# Reading a nanobody interface on a DUF4258 domain, one design at a time

The target is a DUF4258 domain-containing protein from an Ignavibacteriales bacterium, and the binder is a nanobody.

Target sequence: MKTIYTDIFENNIRLTEERWQHIIEREEMIGQEIKIGETLALPDIIKRSNYDSEVYLYYKFYPSTPVTSKYLVVIAKITEDDAFILSSFFTDKIKSGETQWQQ

Starting nanobody, numbered straight along the chain rather than by an antibody scheme: EVQLLESGGGLVQPGGSLRLSCAASGRTSGLFYMAWFRQAPGKERELVSEIIFNEFTGYADSVKGRFTISRDNSKNTLYLQMNSLKPEDTAVYYCNAEAVSGSDYYDYWGQGTLVTVSS

Folding the sequences together gives this model.
Amino acid sequence: MKTIYTDIFENNIRLTEERWQHIIEREEMIGQEIKIGETLALPDIIKRSNYDSEVYLYYKFYPSTPVTSKYLVVIAKITEDDAFILSSFFTDKIKSGETQWQQ
Amino acid sequence: EVQLLESGGGLVQPGGSLRLSCAASGRTSGLFYMAWFRQAPGKERELVSEIIFNEFTGYADSVKGRFTISRDNSKNTLYLQMNSLKPEDTAVYYCNAEAVSGSDYYDYWGQGTLVTVSS
């Protein structure tokens, strides 16, 4: 277990060490733990996945990243019994899906 | 359970092209992530390209503009089109896939396919 984040809906979303190791296969994600927490707590928009109705994509725009200005996306699976991070990465676009929250 | 089988590696001259394939078989419906990694002799394995939820694609800086990742869901096959190949692209290329079911996470790797770029 690496950490537990609290999202905007007060879910406790766990990030495991194993999931963190997969996230940092993307070199620009090294050192971005704080942005993951910020994105879960104060997203710009949350989308539900078209592929799994228990998966949610939290987006937050960052004007400065190790690459360029980008959205950070944090992908979490949230069930009745558990909530955990699947992945996180920087992206240029917010993808399709049902909007669950928007600021 | 998922099995991954890479193919399409070989010997190619600098500037040439190859297309790698990774056939996924077994219980593939839960795969949310597929990727290509590579490992050159004496180096650590590195991420080359990835597809997440069939929507997001990513590329290592060293391959951007030269490599294209794609997935054919009807065949459960991941592709890597490699153009403008350089000697530094020489490596064993590995297919990786990840699935989630309930709260359980699953990670799968192929055996690799060798790409050699040499004059």
């Amino acid at each position: 277990m690496k950490t537990i984040y609290t999202d905007i809906f007060e879910n406790n979303i766990r990030l495991t060490e194993e999931r963190w190791q997969h996230i940092i296969e993307r070199e620009e994600m090294i050192g971005q733990e704080i942005k993951i927490g910020e994105t879960l707590a104060l997203p710009d928009i949350i989308k539900r996945s078209n592929y799994d109705s228990e998966v949610y994509l939290y987006y937050k725009f960052y004007p400065s990243t190790p690459v360029t200005s980008k959205y950070l996306v944090v992908i979490a699976k949230i069930t009745e019994d558990d909530a955990f991070i699947l992945s996180s990465f920087f992206t240029d676009k917010i993808k399709s899906g049902e909007t669950q929250w928007q600021q | 359970e998922v099995q991954l089988l890479e193919s399409g590696g070989g010997l190619v001259q600098p500037g040439g092209s190859l297309r790698l394939s990774c056939a996924a078989s077994g219980r593939t419906s839960g795969l949310f992530y597929m990727a290509w990694f590579r490992q050159a002799p004496g180096k650590e394995r590195e991420l080359v390209s990835e597809i997440i939820f069939n929507e997001f694609t990513g590329y290592a800086d060293s391959v951007k503009g030269r490599f294209t990742i794609s997935r054919d869901n009807s065949k459960n096959t991941l592709y890597l089109q490699m153009n403008s190949l350089k000697p530094e692209d020489t490596a064993v290329y590995y297919c990786n896939a990840e699935a989630v079911s309930g709260s359980d996470y699953y990670d799968y790797w192929g055996q690799g396919t060798l790409v050699t770029v040499s004059s």

Everything below, structures and outcomes alike, is a structure prediction model's opinion of the interface, not a laboratory measurement.

## The outer loops and the CDR2 tip

The first design carries two substitutions, p.Leu31Ile in CDR1 and p.Asp104Thr in CDR3. In the starting nanobody, which is the first baseline, neither Leu31 nor Asp104 has a steady contact with the target.

Quick pass on p.Leu31Ile with p.Asp104Thr: the pair is predicted to hurt binding, so the baseline stays as it was. Ile31 and Thr104 don't settle against the target either. The contacts therefore don't explain the drop, and neither substitution can be singled out.

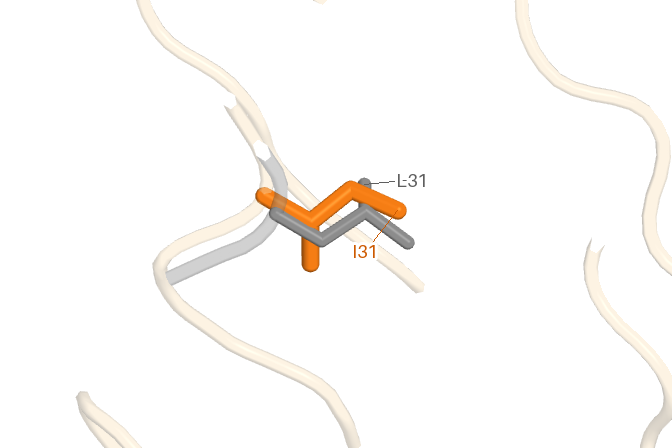
Close-up of p.Leu31Ile, with the old side chain in gray and the new one in orange; target residues would be blue, but none is close enough to be drawn. The close-ups each come from a single predicted structure, whose polar contacts are dashed; the text follows the consensus of the predictions, so the two can differ.

The next design combines p.Glu55Trp and p.Phe56His in CDR2 with p.Ser103Met in CDR3. In the baseline, binder Glu55 lies against target Lys95 and its backbone hydrogen-bonds to that lysine. Phe56 sits among target Leu57, Phe89, Thr91 and Lys95. Ser103 hydrogen-bonds to target Asp82.

Binding to the target is what is examined here, and the predicted result is a large loss relative to the baseline, which is kept. The model can't place the three new side chains reliably, so there are no new contacts to read. One likely factor is polarity: His is a more polar fit than Phe for a greasy patch, and Met can't replace the hydrogen bond of Ser. The three changes are not separated, though.

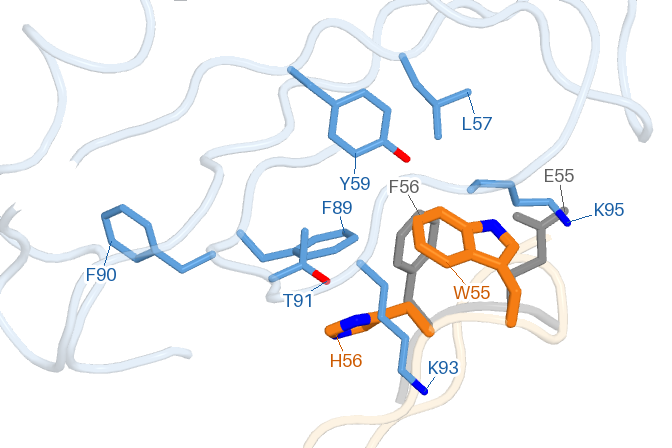
Close-up of p.Phe56His and p.Glu55Trp, with target residues Leu57, Tyr59, Phe89, Phe90, Thr91, Lys93 and Lys95.

Now p.Phe56Leu in CDR2 is paired with p.Tyr105Ser in CDR3. Phe56 has the contacts just described, while Tyr105 rests on target Glu18 and Arg19.

This pair vs. the baseline, on predicted binding: a large advantage to the baseline, which stays. Leu56 still touches Leu57 and Phe89 and picks up Ile75, but loses Thr91 and Lys95. Ser105 hydrogen-bonds to Glu18 and no longer reaches Arg19. Nearby, Glu55 swaps its backbone hydrogen bond to Lys95 for a hydrogen bond to target Ser49, and Glu50 no longer lies against Arg26. Both new side chains are smaller than the old ones, so lost contact surface is a reasonable inference, with the blame shared.

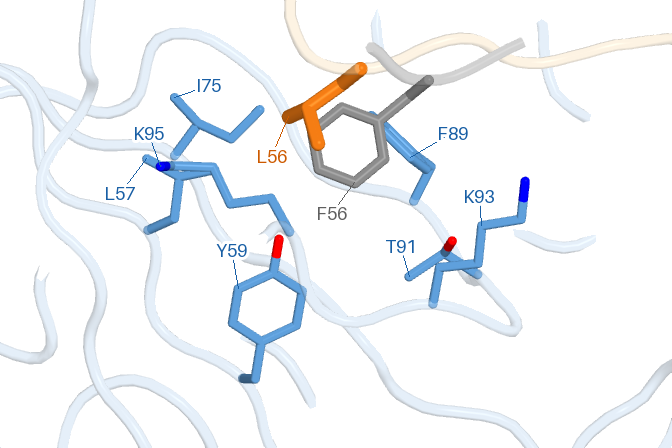
Close-up of p.Phe56Leu, with target residues Leu57, Tyr59, Ile75, Phe89, Thr91, Lys93 and Lys95.

The following design has p.Glu55Lys in CDR2 and p.Asp107Asn in CDR3. Glu55 is the residue beside target Lys95; Asp107 has no steady contact with the target.

This variant is likely to bind the target far less avidly than the baseline, according to the model, and it is not carried forward. Neither new residue is placed with any certainty. Charge offers a plausible reason: Lys55 would bring a positive charge towards Lys95, where Glu55 had brought a negative one. Asp107 had little contact to lose, but the pair was not split.

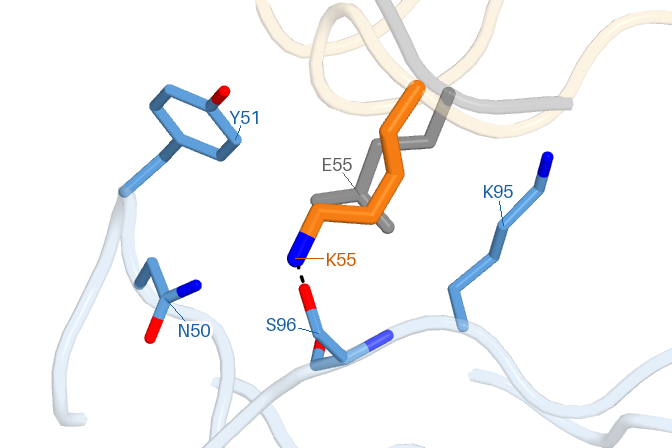
Close-up of p.Glu55Lys, with target residues Asn50, Tyr51, Lys95 and Ser96.

## The centre of the paratope and the Arg19 side

Three substitutions come together next: p.Phe32Trp in CDR1, p.Ile52Val in CDR2 and p.Glu98Asn in CDR3. Phe32 makes only light contact with target Arg19 and Leu86. Ile52 sits against target Phe89. Glu98 forms a salt bridge with Arg19 and a hydrogen bond to His22.

It is binding to the target that is assessed, and the variant is predicted to bind more strongly than the baseline. All three substitutions carry forward. Trp32 now lies firmly against Leu86 and Ser87, Val52 keeps Phe89, and Asn98 has only a slight contact with Arg19. The larger aromatic surface of Trp may outweigh the lost salt bridge, but the three changes can't be ranked against each other.

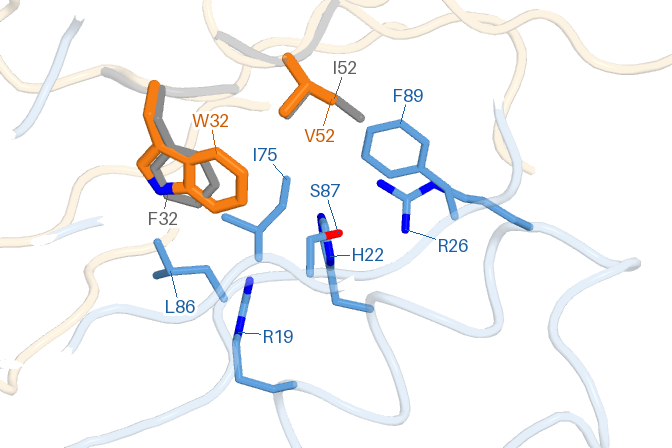
Close-up of p.Phe32Trp and p.Ile52Val, with target residues Arg19, His22, Arg26, Ile75, Leu86, Ser87 and Phe89.

On that new baseline, p.Glu55Asp and p.Phe56Leu in CDR2 are tried with p.Ser103Asp in CDR3. Glu55 touches target Tyr51 and Lys95 and keeps its backbone hydrogen bond to Lys95. Phe56 still fills the space by Leu57, Phe89, Thr91 and Lys95, and Ser103 still hydrogen-bonds to Asp82.

Affinity after these three substitutions stands far below that of the baseline in the prediction, so the baseline holds. None of the new side chains gets a dependable position. Asp103 would put a negative charge near the negative Asp82, a likely but unisolated part of the problem.

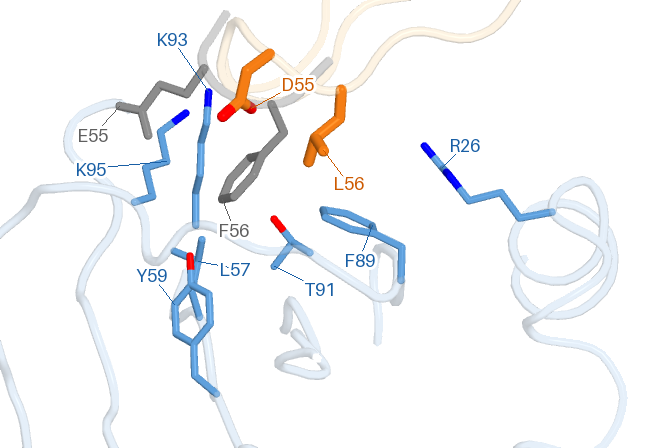
Close-up of p.Phe56Leu and p.Glu55Asp, with target residues Arg26, Leu57, Tyr59, Phe89, Thr91, Lys93 and Lys95.

Then come p.Phe53Tyr in CDR2 and p.Val100Tyr in CDR3. Phe53 is buried against target Tyr51, Val55 and Ile75; Val100 meets Lys77, Phe84 and Leu86.

Quick pass on p.Phe53Tyr with p.Val100Tyr: the pair is predicted to hurt binding badly, and the baseline stays. Tyr53 trades Ile75 for Asp52. Tyr100 gains a hydrogen bond to Asp52 but loses Phe84. Asn98 and Ser103 gain hydrogen bonds to Arg19 and Arg14, the latter through the Ser103 backbone, while Val52 loses Phe89 and Phe56 loses Thr91. The inference is that added polar contacts don't repay the lost nonpolar ones.

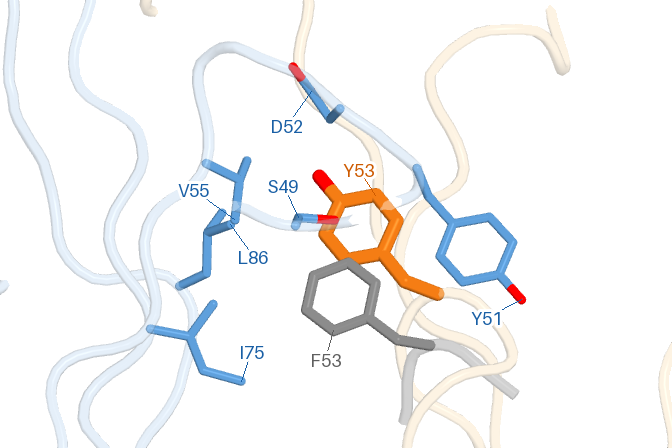
Close-up of p.Phe53Tyr, with target residues Ser49, Tyr51, Asp52, Val55, Ile75 and Leu86.

## The end of CDR3 and the CDR1 aromatic

A single substitution follows, p.Tyr105Ile in CDR3. Tyr105 hydrogen-bonds to target Thr16 and lies on Glu18 and Arg19.

Binding to the target is examined for this variant, and the predicted result is a gain over the baseline. Ile105 carries forward. It keeps Arg19, gives up Thr16 and Glu18, and reaches Phe84 and Leu86 instead; Val100 loses Lys77 along the way. With only one change, the credit is clear. The likely reason is that a nonpolar side chain suits the nonpolar Phe84 and Leu86.

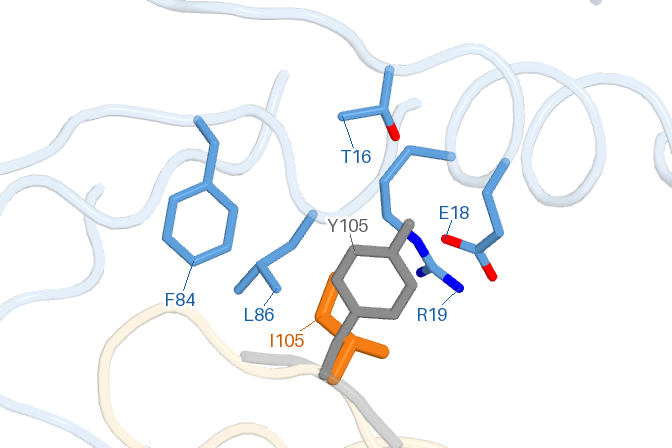
Close-up of p.Tyr105Ile, with target residues Thr16, Glu18, Arg19, Phe84 and Leu86.

The next pair is p.Trp32Thr in CDR1 and p.Phe53Met in CDR2. Trp32 covers target Tyr51, Leu86 and Ser87, and its backbone hydrogen-bonds to Tyr51. Phe53 sits against Tyr51, Leu57, Ile75 and Lys95.

The pair vs. the baseline, on modelled binding: a large advantage to the baseline, which is retained. Neither Thr32 nor Met53 is placed with any assurance. Both substitutions remove an aromatic ring, and Thr is also much smaller than Trp, so lost contact surface is a fair guess, without saying which position matters more.

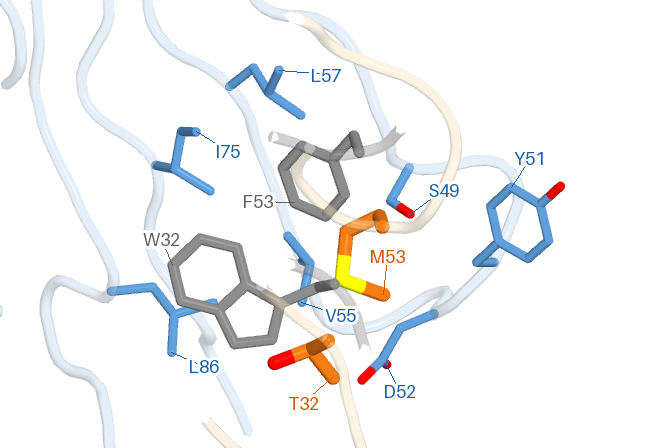
Close-up of p.Phe53Met and p.Trp32Thr, with target residues Ser49, Tyr51, Asp52, Val55, Leu57, Ile75 and Leu86.

## CDR3 over Lys77, Asp82 and Phe84

This design joins p.Tyr33Gln in CDR1 to p.Val100Ile and p.Gly102Ser in CDR3. Tyr33 lies on target His22, Val100 on Phe84 and Leu86, and Gly102 has slight contact with Lys77 and Phe84.

The variant is likely to bind the target far less avidly than the baseline, the model suggests, and the baseline is unchanged. Gln33 keeps only a faint contact with His22. Ile100 exchanges Phe84 for Lys77, Ser102 adds a slight touch on Thr79, and the Ser103 hydrogen bond to Asp82 disappears. Replacing aromatic Tyr33 with Gln probably costs contact with His22, but the other changes may matter as much.

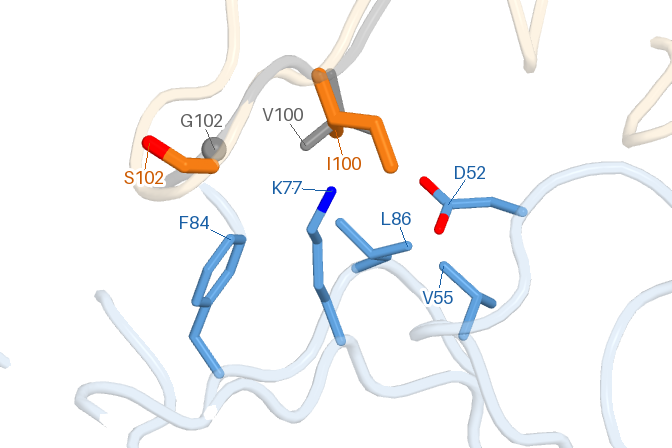
Close-up of p.Val100Ile and p.Gly102Ser, with target residues Asp52, Val55, Lys77, Phe84 and Leu86.

Next are p.Leu31Phe in CDR1 and p.Ser101Gly with p.Ser103Glu in CDR3. The Leu31 backbone now hydrogen-bonds to target Tyr51. Ser101 lightly touches Lys77, and Ser103 hydrogen-bonds to Asp82.

It is binding to the target that is assessed, and the variant is predicted to bind less strongly than the baseline, which stays. Phe31 keeps just a trace of contact with Tyr51, and Gly101 has none. Glu103 lies against Asp82, with Asp81 also close. Val100 swaps Phe84 for Lys77. Repulsion between Glu103 and the two aspartates is a likely contributor, though not an isolated one.

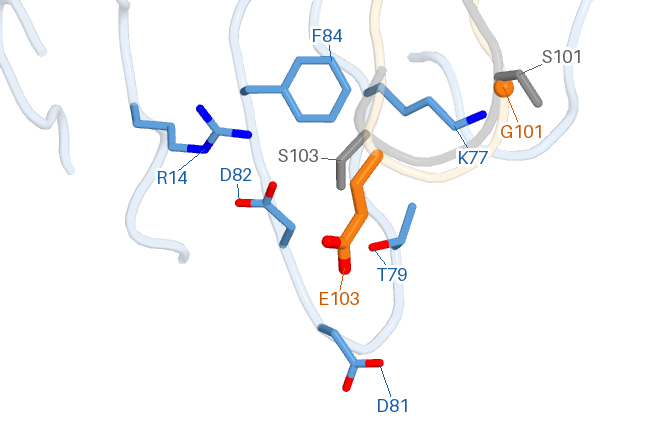
Close-up of p.Ser103Glu and p.Ser101Gly, with target residues Arg14, Lys77, Thr79, Asp81, Asp82 and Phe84.

Then p.Phe56Ile in CDR2 is tested with p.Ser103Trp in CDR3. Phe56 is surrounded by target Leu57, Phe89, Thr91, Lys93 and Lys95; Ser103 has its hydrogen bond to Asp82.

Affinity after this pair stands far below that of the baseline, by prediction, and neither change is kept. The model has no settled position for either new side chain. Ile is nonpolar like Phe but smaller and not aromatic, so it may fill this site less well; Trp103 could be equally responsible.

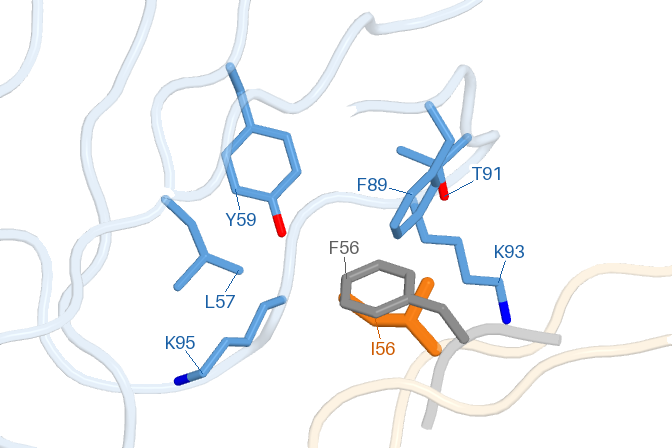
Close-up of p.Phe56Ile, with target residues Leu57, Tyr59, Phe89, Thr91, Lys93 and Lys95.

Two CDR3 positions change in the following design, p.Val100Ile and p.Ser103Tyr. Val100 contacts target Phe84 and Leu86, and Ser103 hydrogen-bonds to Asp82.

Quick pass on p.Val100Ile with p.Ser103Tyr: the pair is expected to hurt binding, and the baseline stands. Ile100 again exchanges Phe84 for Lys77. Tyr103 hydrogen-bonds to Asp81 rather than Asp82 and lies against both. Contacts are exchanged more than lost, so they explain the drop only in part.

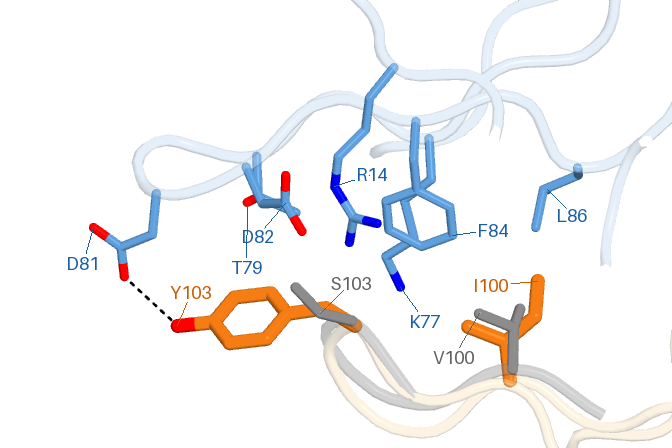
Close-up of p.Ser103Tyr and p.Val100Ile, with target residues Arg14, Lys77, Thr79, Asp81, Asp82, Phe84 and Leu86.

## Back to CDR1, the CDR2 tip and residue 105

This design has p.Gly30Arg in CDR1 and p.Phe56Pro in CDR2. The Gly30 backbone hydrogen-bonds to target Tyr51, and Phe56 occupies its usual site between Leu57, Phe89, Thr91, Lys93 and Lys95.

Binding to the target is what is examined, and the predicted result is a large loss relative to the baseline, which is kept. Arg30 and Pro56 make no steady contact. Leu31 loses its backbone hydrogen bond to Tyr51, Trp32 loses Tyr51, and Leu47 loses Glu25. New contacts from Phe53 to Asp52, Thr57 to Phe89 and Val100 to Lys77 don't compensate. Pro is far smaller than Phe and has no aromatic ring, which probably accounts for the emptied site.

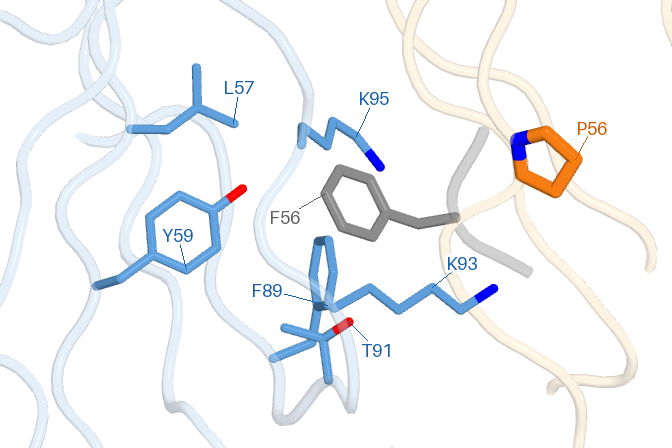
Close-up of p.Phe56Pro, with target residues Leu57, Tyr59, Phe89, Thr91, Lys93 and Lys95.

The next three substitutions are p.Leu31Ile and p.Tyr33Arg in CDR1 and p.Ile105Val in CDR3. The Leu31 backbone hydrogen-bonds to target Tyr51, Tyr33 lies on His22, and Ile105 touches Arg19, Phe84 and Leu86.

The trio vs. the baseline, on predicted binding: a tie, so the baseline is left as it is. Ile31 loses its contact. Arg33 keeps His22 and adds a salt bridge with Glu25, but sits close to the like-charged Arg26. Val105, one carbon shorter, retains only Phe84. Gains and losses may cancel out.

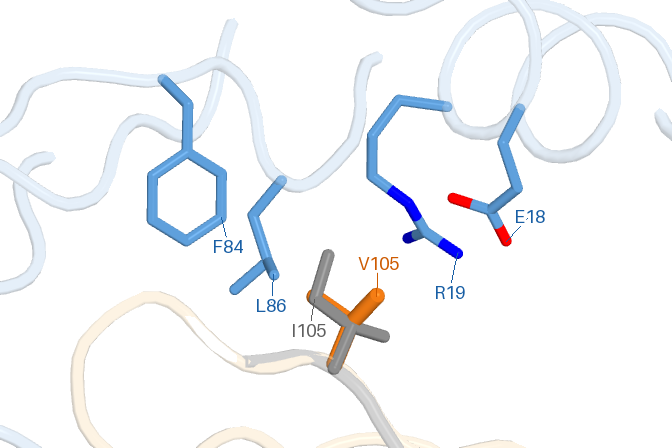
Close-up of p.Ile105Val, with target residues Glu18, Arg19, Phe84 and Leu86.

Finally, p.Phe53Leu in CDR2 is combined with p.Asp107Val in CDR3. Phe53 lies against target Tyr51, Leu57, Ile75 and Lys95, and Asp107 has no steady contact.

This variant is likely to bind the target more avidly than the baseline, in the model's view, and both substitutions are adopted. Leu53 keeps Tyr51, Leu57 and Ile75 and exchanges Lys95 for Val55. Val107 lightly touches Glu18 and Arg19, Asn54 gains Tyr51, and Val100 regains Lys77. A nonpolar Leu plausibly suits Val55, Leu57 and Ile75, but Val107 may share the credit.

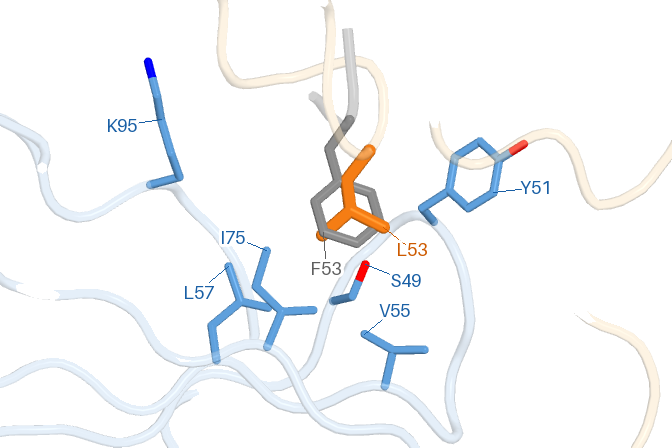
Close-up of p.Phe53Leu, with target residues Ser49, Tyr51, Val55, Leu57, Ile75 and Lys95.

That last design is the best overall. It is predicted to be far better than the starting nanobody, with a confidently modelled interface.

Final nanobody: EVQLLESGGGLVQPGGSLRLSCAASGRTSGLWYMAWFRQAPGKERELVSEIVLNEFTGYADSVKGRFTISRDNSKNTLYLQMNSLKPEDTAVYYCNANAVSGSDIYVYWGQGTLVTVSS

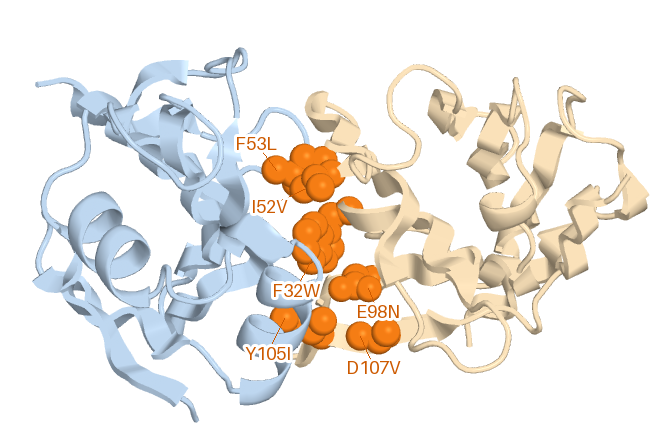
The whole final complex, with the target in pale blue, the binder in pale orange, and the side chains that differ from the start shown as orange spheres.

## What this target wants from a binder

The predictions favor a nonpolar core with a few well-placed polar contacts around it. At position 56 they favor Phe, among Leu57, Phe89, Thr91 and Lys95: His, Leu, Ile and Pro all appear in much weaker designs, though always alongside other changes. At 53, Leu is in the best design, while Tyr and Met are in poor ones. At 32, a broad Trp over Tyr51, Leu86 and Ser87 looks better than a small Thr.

Position 105 gives the clearest lesson, because Tyr to Ile was tested alone and favored. Val there is part of a tie, and Ser part of a large loss. At 100, Val looks preferable to Ile or Tyr, again from combined changes.

Among the polar positions, Glu55 beside Lys95 is worth keeping, since designs with Trp, Lys or Asp there all fare much worse. Ser103 suits Asp82; Met, Asp, Glu, Trp and Tyr all sit in weaker designs, and added negative charge looks especially unwise near Asp81 and Asp82. Position 98 tolerates Asn in place of Glu, at least in the company of Trp32 and Val52. Position 33 may accept Arg as well as Tyr, while Gln appears only in a poor design.

So the predictions favor keeping Phe56, Glu55 and Ser103, placing nonpolar side chains at 53, 100 and 105, and avoiding small or polar replacements in the core.